# Fitting a nanobody to an Acidisoma monooxygenase

The binder covers a patch where helices meet strands on the antibiotic biosynthesis monooxygenase from Acidisoma. Hydrophobic side chains lie here among charged and polar ones. All structures and binding effects described are computed, and none is measured.

Target sequence: MTKPIDILAVLPLRAGYENDIFAAAMRCALESRKEAGCLMYQPYRSQGDHPKLVFIERWHDESAIAFHENTPHFKAFIAFTEGKLANPPEILRLDEIA

Starting nanobody: QVQLVESGGGLVQAGGSLRLSCAASGRTSSVLQMGWFRQAPGKERESVAAIELFYGTTHYADSVKGRFTISRDNSKNTVYLQMNSLKPEDTAVYYCAARSSASGYGPGDYEYWGQGTQVTVSS

Modelled complex:
């Protein structure tokens, strides 16, 4: 049996692009949740003065992530971030501490 | 509008190791996947390894599994190929490639190419 894969993705935002990026993230999330291999896909904004966009995701297996990478909604979101991030995203693939 | 520059090639004894680097510059946010290809004299260019840049999903040719590792450092827009347990059969020009689509792993699926770096493995 494969274990689900948990992802934490942190995207630091350039000032002034927060609302645009949050809206784009929500559009991506609505479509991503329709994918059969998507168990959870939730954007968050961090608290504080310099919000970051944070995704918490859970995928059925590696093939679910590979499918997601090829979807139009994921590609559109990545393209939309051009010029709007303060720093490169930090992405962690997580194993649950059993 | 993406430029790729490889480095790290050279001459190494069989059983040795090399680490290749590929630095990407230009409009890199549209790049979803990068990979390494190689071409030995008189042979077709073949896929070696690929990595999707956001989630880090990797793919390897059967001939290099367990010996080669592809990785990325998004803060440097750089992809690495760690090559261990090198064999004379690994002798080739190694090319870095990049694309905006994650489907397929063949050379026809990639839009941007580096100049190549020579790896020579002597017995």
């Amino acid at each position: 049996m494969t274990k689900p894969i948990d992802i934490l993705a942190v995207l630091p935002l350039r000032a002034g692009y927060e609302n645009d990026i949050f809206a784009a993230a929500m559009r991506c999330a609505l479509e991503s949740r329709k994918e059969a291999g998507c168990l959870m896909y939730q954007p968050y904004r961090s608290q504080g003065d310099h919000p970051k966009l944070v995704f918490i995701e859970r995928w059925h297996d590696e093939s679910a992530i590979a499918f997601h990478e090829n979807t139009p909604h994921f590609k559109a979101f990545i393209a939309f971030t051009e010029g709007k991030l303060a720093n490169p995203p930090e992405i962690l693939r997580l194993d649950e501490i059993a | 509008q993406v430029q790729l520059v490889e480095s790290g090639g050279g001459l190494v004894q069989a059983g040795g190791s090399l680490r290749l680097s590929c630095a990407a510059s230009g409009r890199t946010s549209s790049v979803l996947q990068m990979g390494w290809f190689r071409q030995a004299p008189g042979k077709e260019r073949e896929s070696v390894a690929a990595i999707e840049l956001f989630y880090g999903t990797t793919h390897y040719a059967d001939s290099v599994k367990g010996r080669f590792t592809i990785s990325r450092d998004n803060s440097k827009n750089t992809v690495y190929l760690q090559m261990n347990s090198l064999k004379p059969e690994d002798t080739a020009v190694y090319y870095c490639a990049a694309r905006s689509s994650a489907s397929g792993y063949g050379p026809g699926d990639y839009e941007y190419w580096g100049q190549g770096t020579q790896v020579t493995v002597s017995s």

Numbering runs sequentially along each chain, without an antibody scheme. Mutations are always in the binder, and each candidate is built from and compared with the template, the best design so far.

Initially, the binder's CDR2 loop makes most of the contact. Its Phe54 rests on the target's Ala9, Phe74, Ile78, Pro89 and Ile91. Its Tyr55 lies against the target's Ile7, Ile65, Glu69 and Phe74, and hydrogen-bonds to the target's Glu57, His68 and, through the backbone, Arg93.

## Candidate 1

Could you advise me whether arginine in place of Ser29, tyrosine in place of Leu32, aspartate in place of Glu52 and leucine in place of Thr57 weaken or strengthen the grip?

They greatly weaken the predicted grip, and no reliable pose emerges. Leucine cannot make Thr57's hydrogen bond to the target's Glu69, while aspartate keeps a negative charge near that acid.

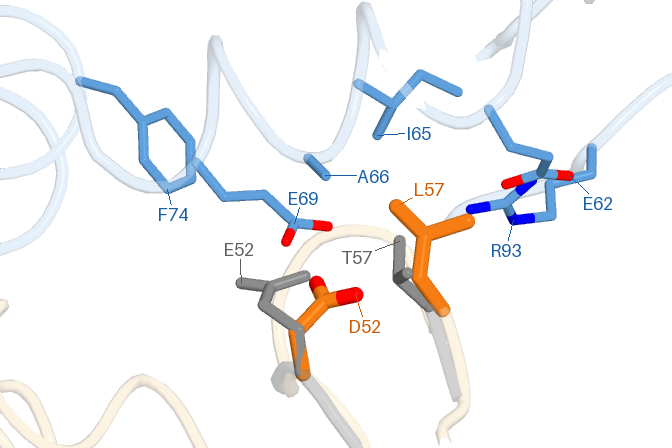
Leu57 and Asp52 are overlaid on the template's pose near target Glu69, with old side chains gray, new ones orange and target residues blue. The close-ups each come from a single predicted structure, whose polar contacts are dashed; the text counts only contacts that most of the models share.

## Candidate 2

What is your verdict on isoleucine in place of Leu32, arginine in place of Glu52, phenylalanine in place of Tyr55 and glycine in place of Ser101?

A major predicted hindrance, leaving the binder's position uncertain. Arginine might complement the target's Glu69, but phenylalanine lacks the hydroxyl Tyr55 offers to the target's Glu57 and His68.

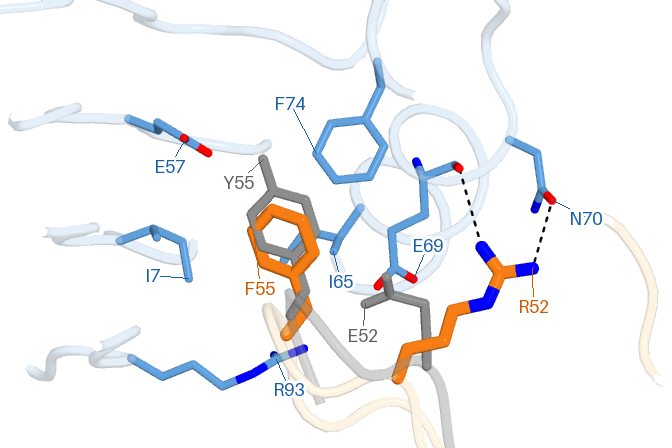
Phe55 and Arg52 appear with target Glu57, Glu69 and Asn70.

## Candidate 3

What happens to binding with glutamate in place of Tyr55, tryptophan in place of Thr57, aspartate in place of Ser100 and leucine in place of Ser103?

It likely drops sharply, and the model settles on no pose. Glutamate trades a well-packed ring for a negative charge, probably unwelcome near the target's Glu57 and Glu69.

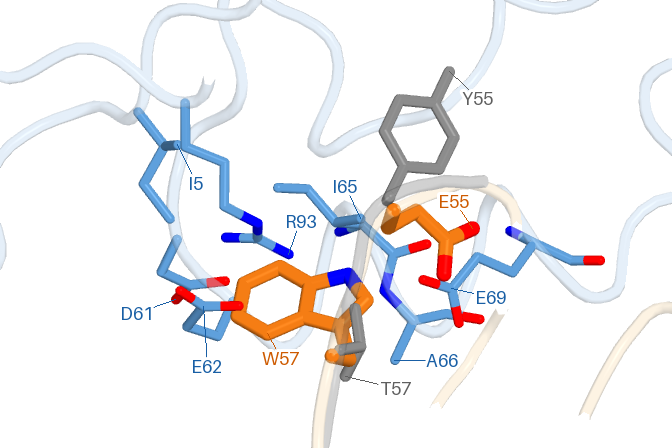
Glu55 and Trp57 are overlaid near target Ile65, Glu69 and Arg93.

## Candidate 4

Which direction does binding move with serine in place of Glu52, tyrosine in place of Phe54, lysine in place of Tyr55 and aspartate in place of Ser100?

Far downward in the prediction, without dependable contacts. Both CDR2 rings change: position 54 brings a hydroxyl to a greasy patch, and position 55 becomes a flexible, charged chain.

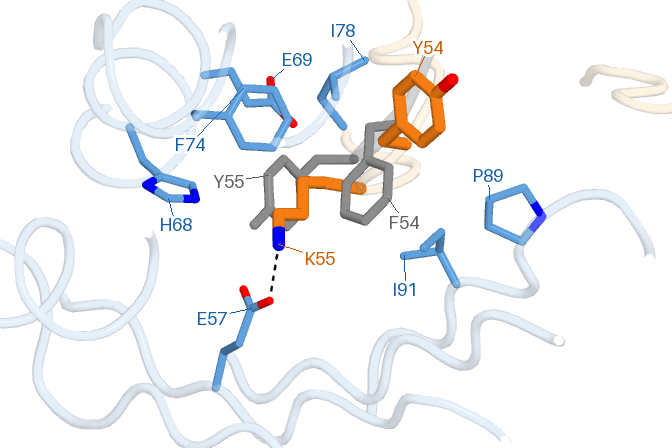
Lys55 and Tyr54 appear with target Glu57, Phe74 and Ile78.

## Candidate 5

Do alanine in place of Ser100 and leucine in place of Ser103 weaken or strengthen the grip?

They weaken the modelled grip and leave the pose unresolved. Ser100 has no lasting target contact and Ser103 only brushes the target's Asn70, so the contacts explain little.

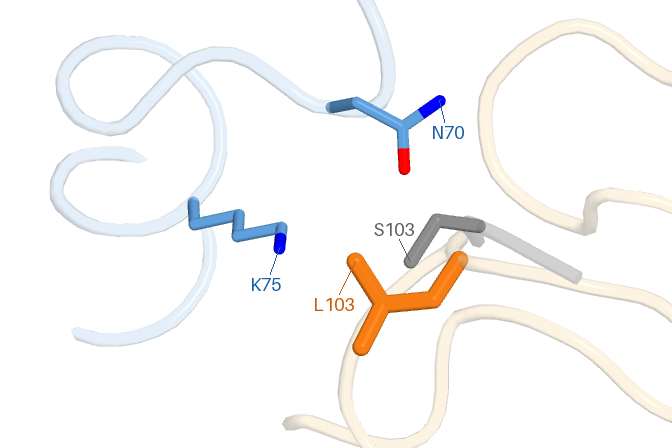
Leu103 is overlaid near target Asn70 and Lys75.

## Candidate 6

Are asparagine in place of Glu52 and lysine in place of Thr57 a help or a hindrance?

A predicted hindrance, with no trustworthy placement. Removing an acid and adding a base near the target's Glu69 looks attractive, but lysine may be too long to reproduce threonine's hydrogen bond there.

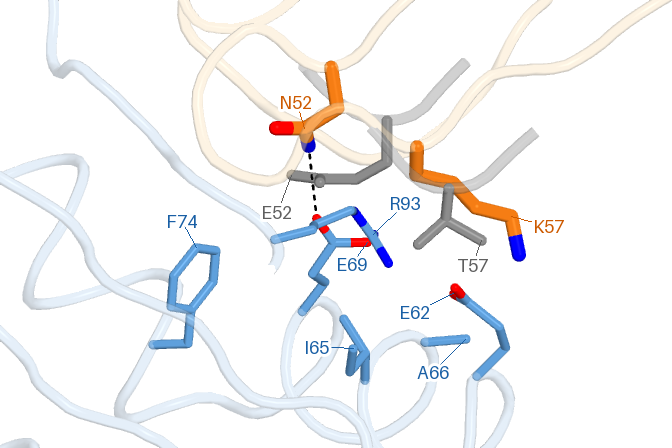
Lys57 and Asn52 appear with target Glu62, Glu69 and Arg93.

## Candidate 7

What happens to binding with arginine in place of both Tyr55 and Ser101?

It likely falls steeply, and the docking is uncertain. Arginine may fit poorly where the tyrosine ring lies, and position 101 adds positive charge near the target's Lys75, which serine only grazes.

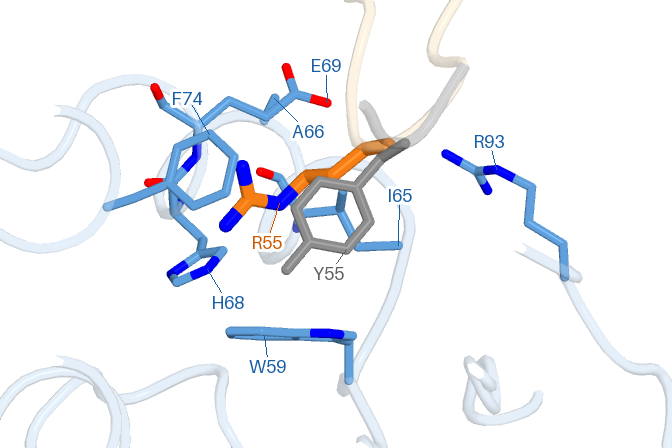
Arg55 is overlaid near target Ile65, His68 and Glu69.

## Candidate 8

Which way does binding move with tyrosine in place of Phe54, lysine in place of Tyr55, proline in place of Thr57 and valine in place of Ala102?

Sharply downward, by prediction, with no clear pose. The ring mutations of candidate 4 recur, and proline removes the hydroxyl that bonds to the target's Glu69.

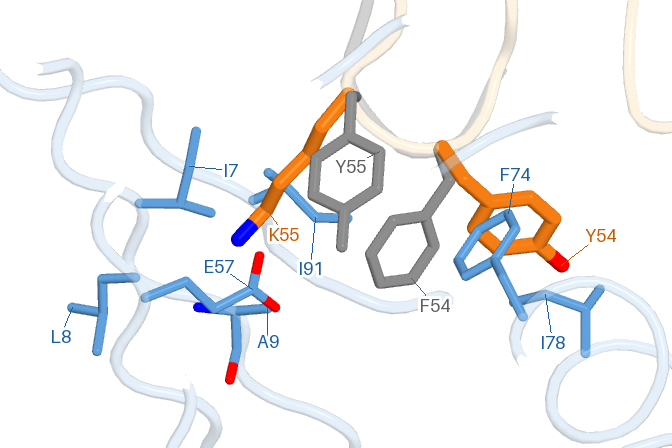
Lys55 and Tyr54 are overlaid near target Ala9, Glu57 and Phe74.

## Candidate 9

Could you tell me whether glycine in place of Leu32 and glutamine in place of Tyr55 loosen or tighten the grip?

They are expected to loosen it greatly, and the binder finds no convincing position. Glycine gives up the side chain touching the target's Ile78. Glutamine can hydrogen-bond but lacks tyrosine's broad packing face.

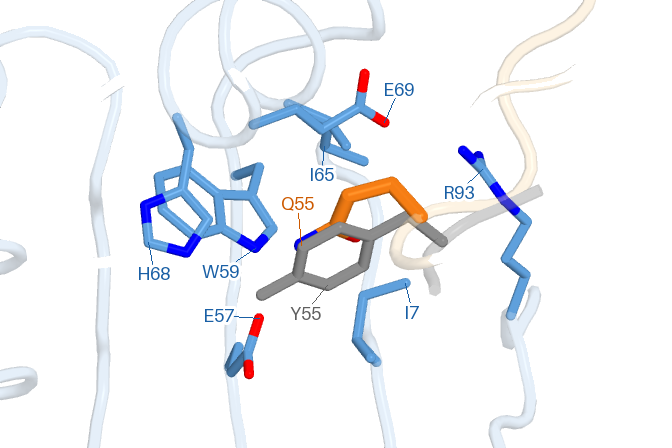
Gln55 is overlaid near target Ile7, Glu57 and His68.

## Candidate 10

What is your verdict on arginine in place of Phe54, glutamine in place of Tyr55, valine in place of Ser101 and histidine in place of Ser103?

A large hindrance in the model, which yields no firm pose. Both rings give way to polar chains, probably a poor match for the target's Phe74 and neighbouring isoleucines.

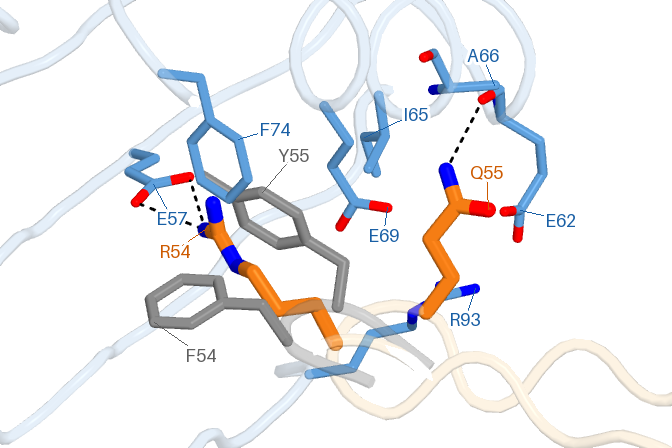
Gln55 and Arg54 appear with target Ile65, Glu69 and Phe74.

## Candidate 11

What happens to binding with glutamine in place of Leu32, glycine in place of Ser101 and arginine in place of both Ala102 and Ser103?

It likely drops a long way, with the pose undetermined. Two long side chains may crowd CDR3 where small ones skim the target's Glu69 and Asn70. Glutamine also puts a polar group by the target's Ile78.

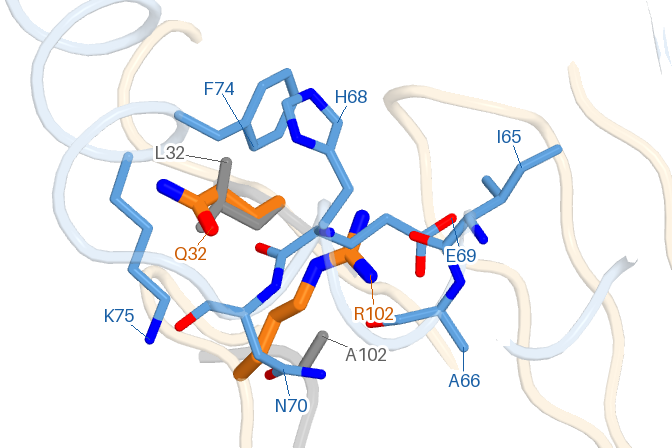
Gln32 and Arg102 are overlaid near target Glu69, Asn70 and Lys75.

## Candidate 12

Which direction does binding move with lysine in place of Arg27, arginine in place of Ser29, histidine in place of Ser30 and methionine in place of Phe54?

Far downward, as computed, with no credible pose. The three CDR1 residues at most graze the target's Glu82. Methionine is hydrophobic but may cover less of Phe54's patch, though its effect is not isolated.

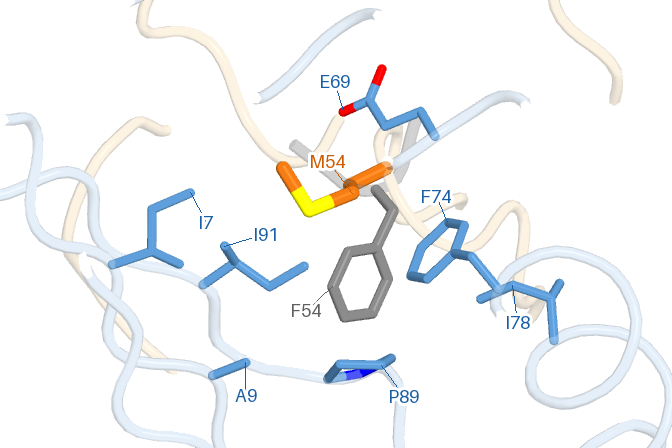
Met54 appears with target Phe74, Ile78, Pro89 and Ile91.

## Candidate 13

Do serine in place of both Glu52 and Thr57, threonine in place of Ser100 and valine in place of Ala102 weaken or strengthen the grip?

They strengthen the predicted grip, and all four enter the template. Ser52 hydrogen-bonds to the target's Glu69, replacing a like-charge encounter, while Ser57 bonds to the target's Arg93 instead of Glu69. Val102 presses against the target's Glu69 and makes a backbone hydrogen bond to its Asn70, where alanine merely brushes both. Thr100 has no regular partner.

No single mutation can take the credit. Ser52 and Val102 also occur in candidates 4 and 8, respectively, where the loss of Tyr55 may mask any benefit.

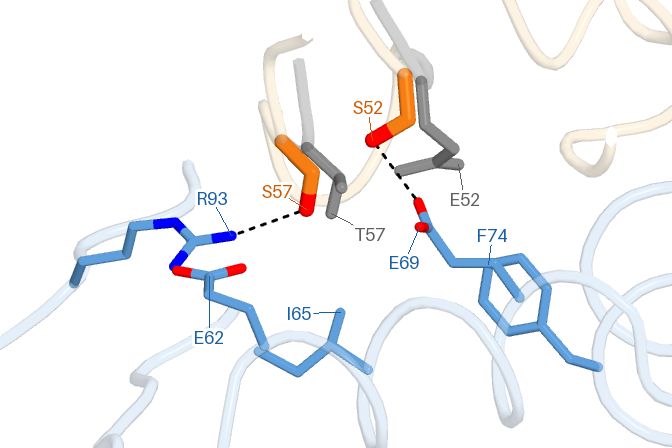
Ser57 and Ser52 appear with target Glu62, Glu69 and Arg93.

## Candidate 14

Could you give me your verdict on isoleucine in place of Val31 and glycine in place of Ser103?

A large predicted help, and both are carried forward. Neither new residue steadily touches the target, and Ser103's backbone bond to the target's Asn70 disappears, as does Leu32's contact with the target's Ile78.

The gains lie elsewhere: Ser57 bonds to the target's Glu62, Ser101 bonds to its Lys75, and Val102 reaches its Ala66. The loops may settle differently, perhaps through glycine's flexibility, but the two mutations are not tested separately.

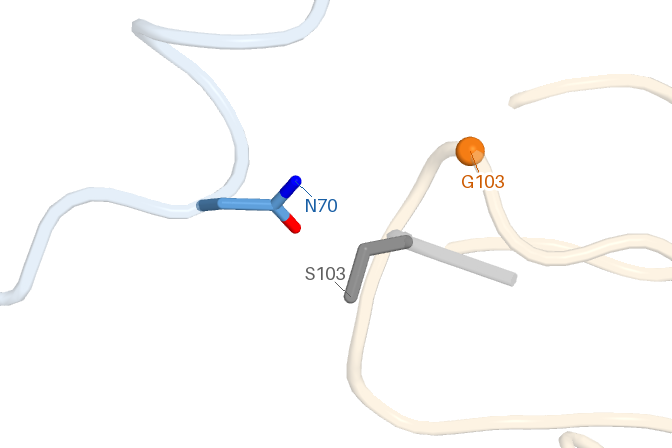
Glycine in place of Ser103 appears with target Asn70.

## Candidate 15

What happens to binding with tyrosine in place of Leu32 and leucine in place of Tyr55?

It likely declines sharply. Leu55 keeps some hydrophobic contact but loses the target's Ile7 and the hydrogen bonds to its Glu57 and His68, suggesting that greasiness alone is insufficient. Tyr32 touches the target's Ile78 rather than Lys75, and Ser29 loses its hold on the target's Glu82.

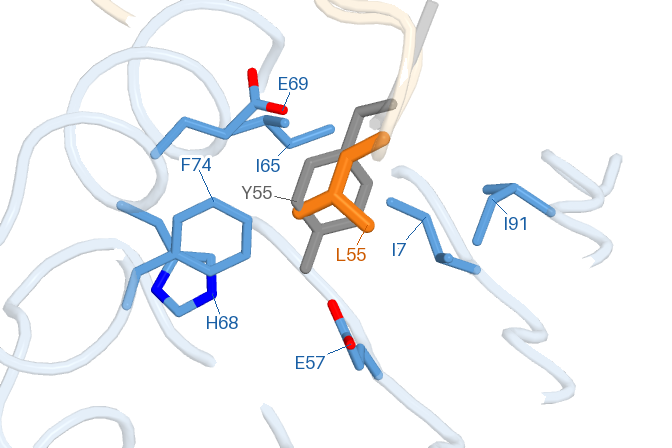
Leu55 appears with target Ile7, Glu57, His68 and Phe74.

## Candidate 16

Which way does binding move with threonine in place of Ser57, glycine in place of Val102, serine in place of Gly103 and glutamate in place of Gly108?

Steeply downward in the model. Thr57 returns to the target's Glu69, giving up bonds to its Glu62 and Arg93. Gly102 loses valine's packing, and Ser101 its bond to the target's Lys75. New contacts, including Ser103 against the target's Asn70, apparently do not compensate. Glu108 makes no steady contact.

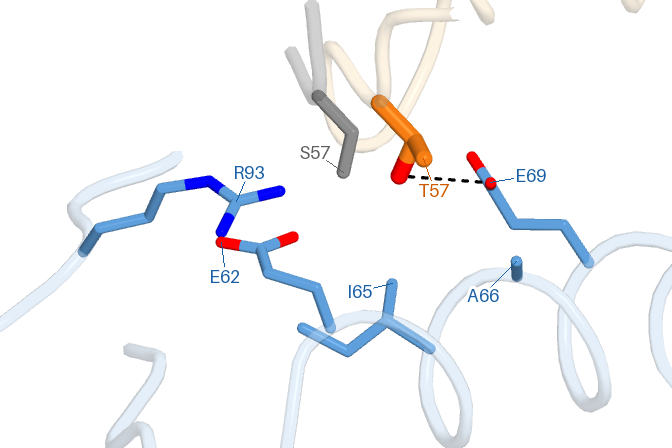
Thr57 appears with target Glu62, Glu69 and Arg93.

## Candidate 17

Do isoleucine in place of Leu32, lysine in place of Gln33, arginine in place of Ser52 and serine in place of Val102 weaken or strengthen the grip?

They weaken the computed grip considerably. Arg52 lies against the target's Glu69 but hydrogen-bonds to its Asn70 instead. Ser102 leaves valine's site and only grazes the target's Ala79 and Glu82, while Ser57 loses both its bonds. The binder appears to shift.

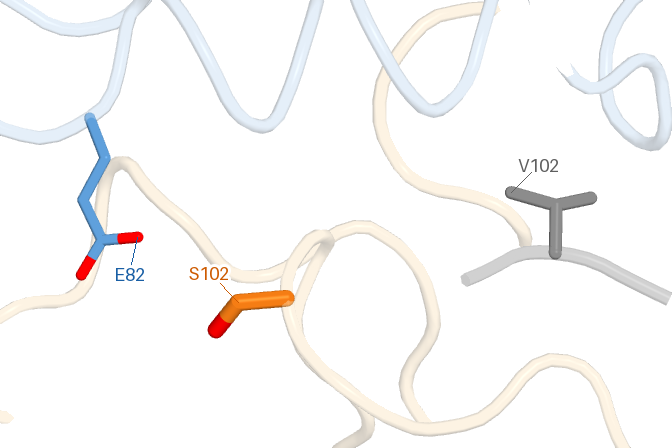
Serine in place of Val102 appears near target Glu82, with the old binder overlaid on the new pose.

## Candidate 18

Are phenylalanine in place of Tyr55 and isoleucine in place of Val102 a help or a hindrance?

A severe predicted hindrance, with no reliable pose. Both changes are modest, but one removes the hydroxyl facing the target's Glu57 and His68, and the other adds bulk against its Ala66 and Glu69. Either could be responsible.

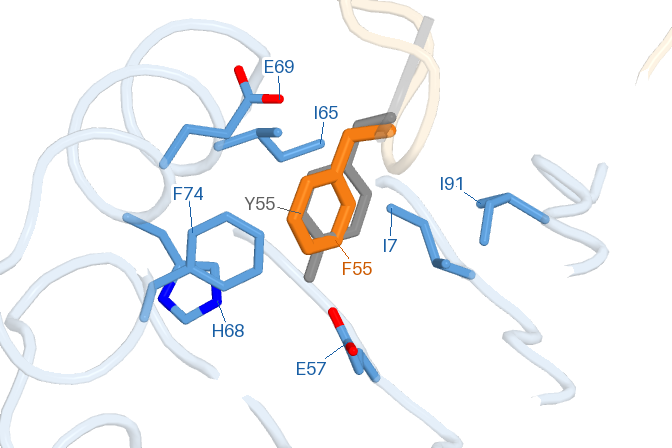
Phe55 appears with target Glu57, His68 and Phe74.

## Candidate 19

What happens to binding with isoleucine in place of both Phe54 and Tyr55?

It likely plunges, and the pose is unresolved. Short, branched chains probably cannot reproduce the rings' packing around the target's Phe74, and they offer no hydroxyl for hydrogen bonding.

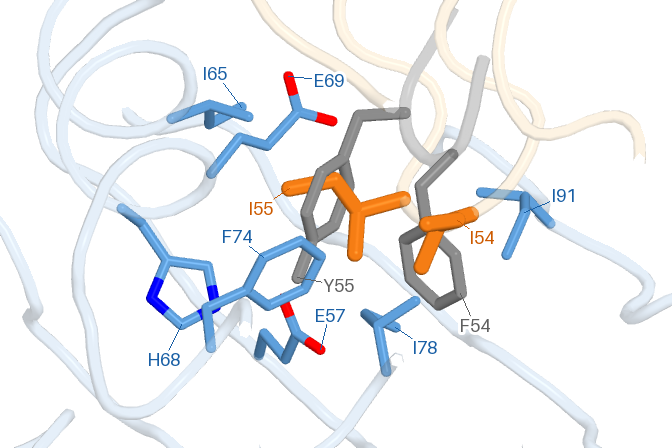
Ile55 and Ile54 appear with target His68, Phe74, Ile78 and Ile91.

## What does this target want from a binder?

Candidate 14 is the best overall, with Ile31, Ser52, Ser57, Thr100, Val102 and Gly103. Its predicted binding far exceeds that of the start, though confidence in its interface is moderate.

Final sequence: QVQLVESGGGLVQAGGSLRLSCAASGRTSSILQMGWFRQAPGKERESVAAISLFYGSTHYADSVKGRFTISRDNSKNTVYLQMNSLKPEDTAVYYCAARTSVGGYGPGDYEYWGQGTQVTVSS

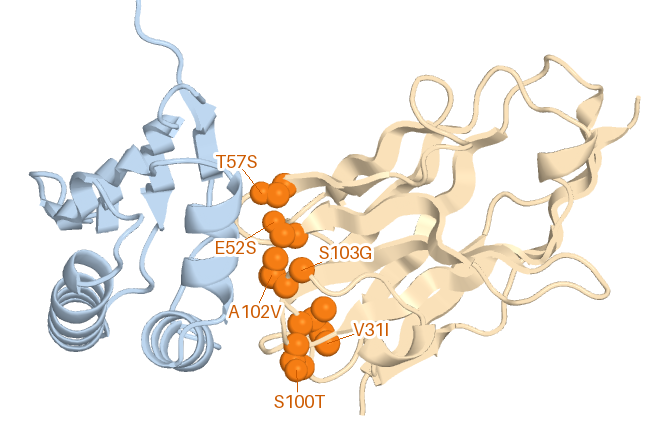
The whole final complex shows the target in pale blue and the binder in pale orange, with mutated side chains as orange spheres.

The predictions favor two aromatic anchors: phenylalanine at 54 on the target's Phe74, Ile78, Pro89 and Ile91, and tyrosine at 55, which both packs and bonds to the target's Glu57 and His68. Every candidate that replaces either fares much worse, though always alongside other mutations.

Around them, the predictions favor small hydroxyl-bearing side chains facing charged target residues: Ser52 to Glu69, Ser57 to Glu62 and Arg93, Ser101 to Lys75, and Ser29 to Glu82. They also favor Leu32 against the target's Lys75, Val102 against its Ala66 and Glu69, and glycine at 103 together with isoleucine at 31. They argue against losing either ring, keeping an acid at 52, or putting bulky side chains at 52, 57 or 101 to 103.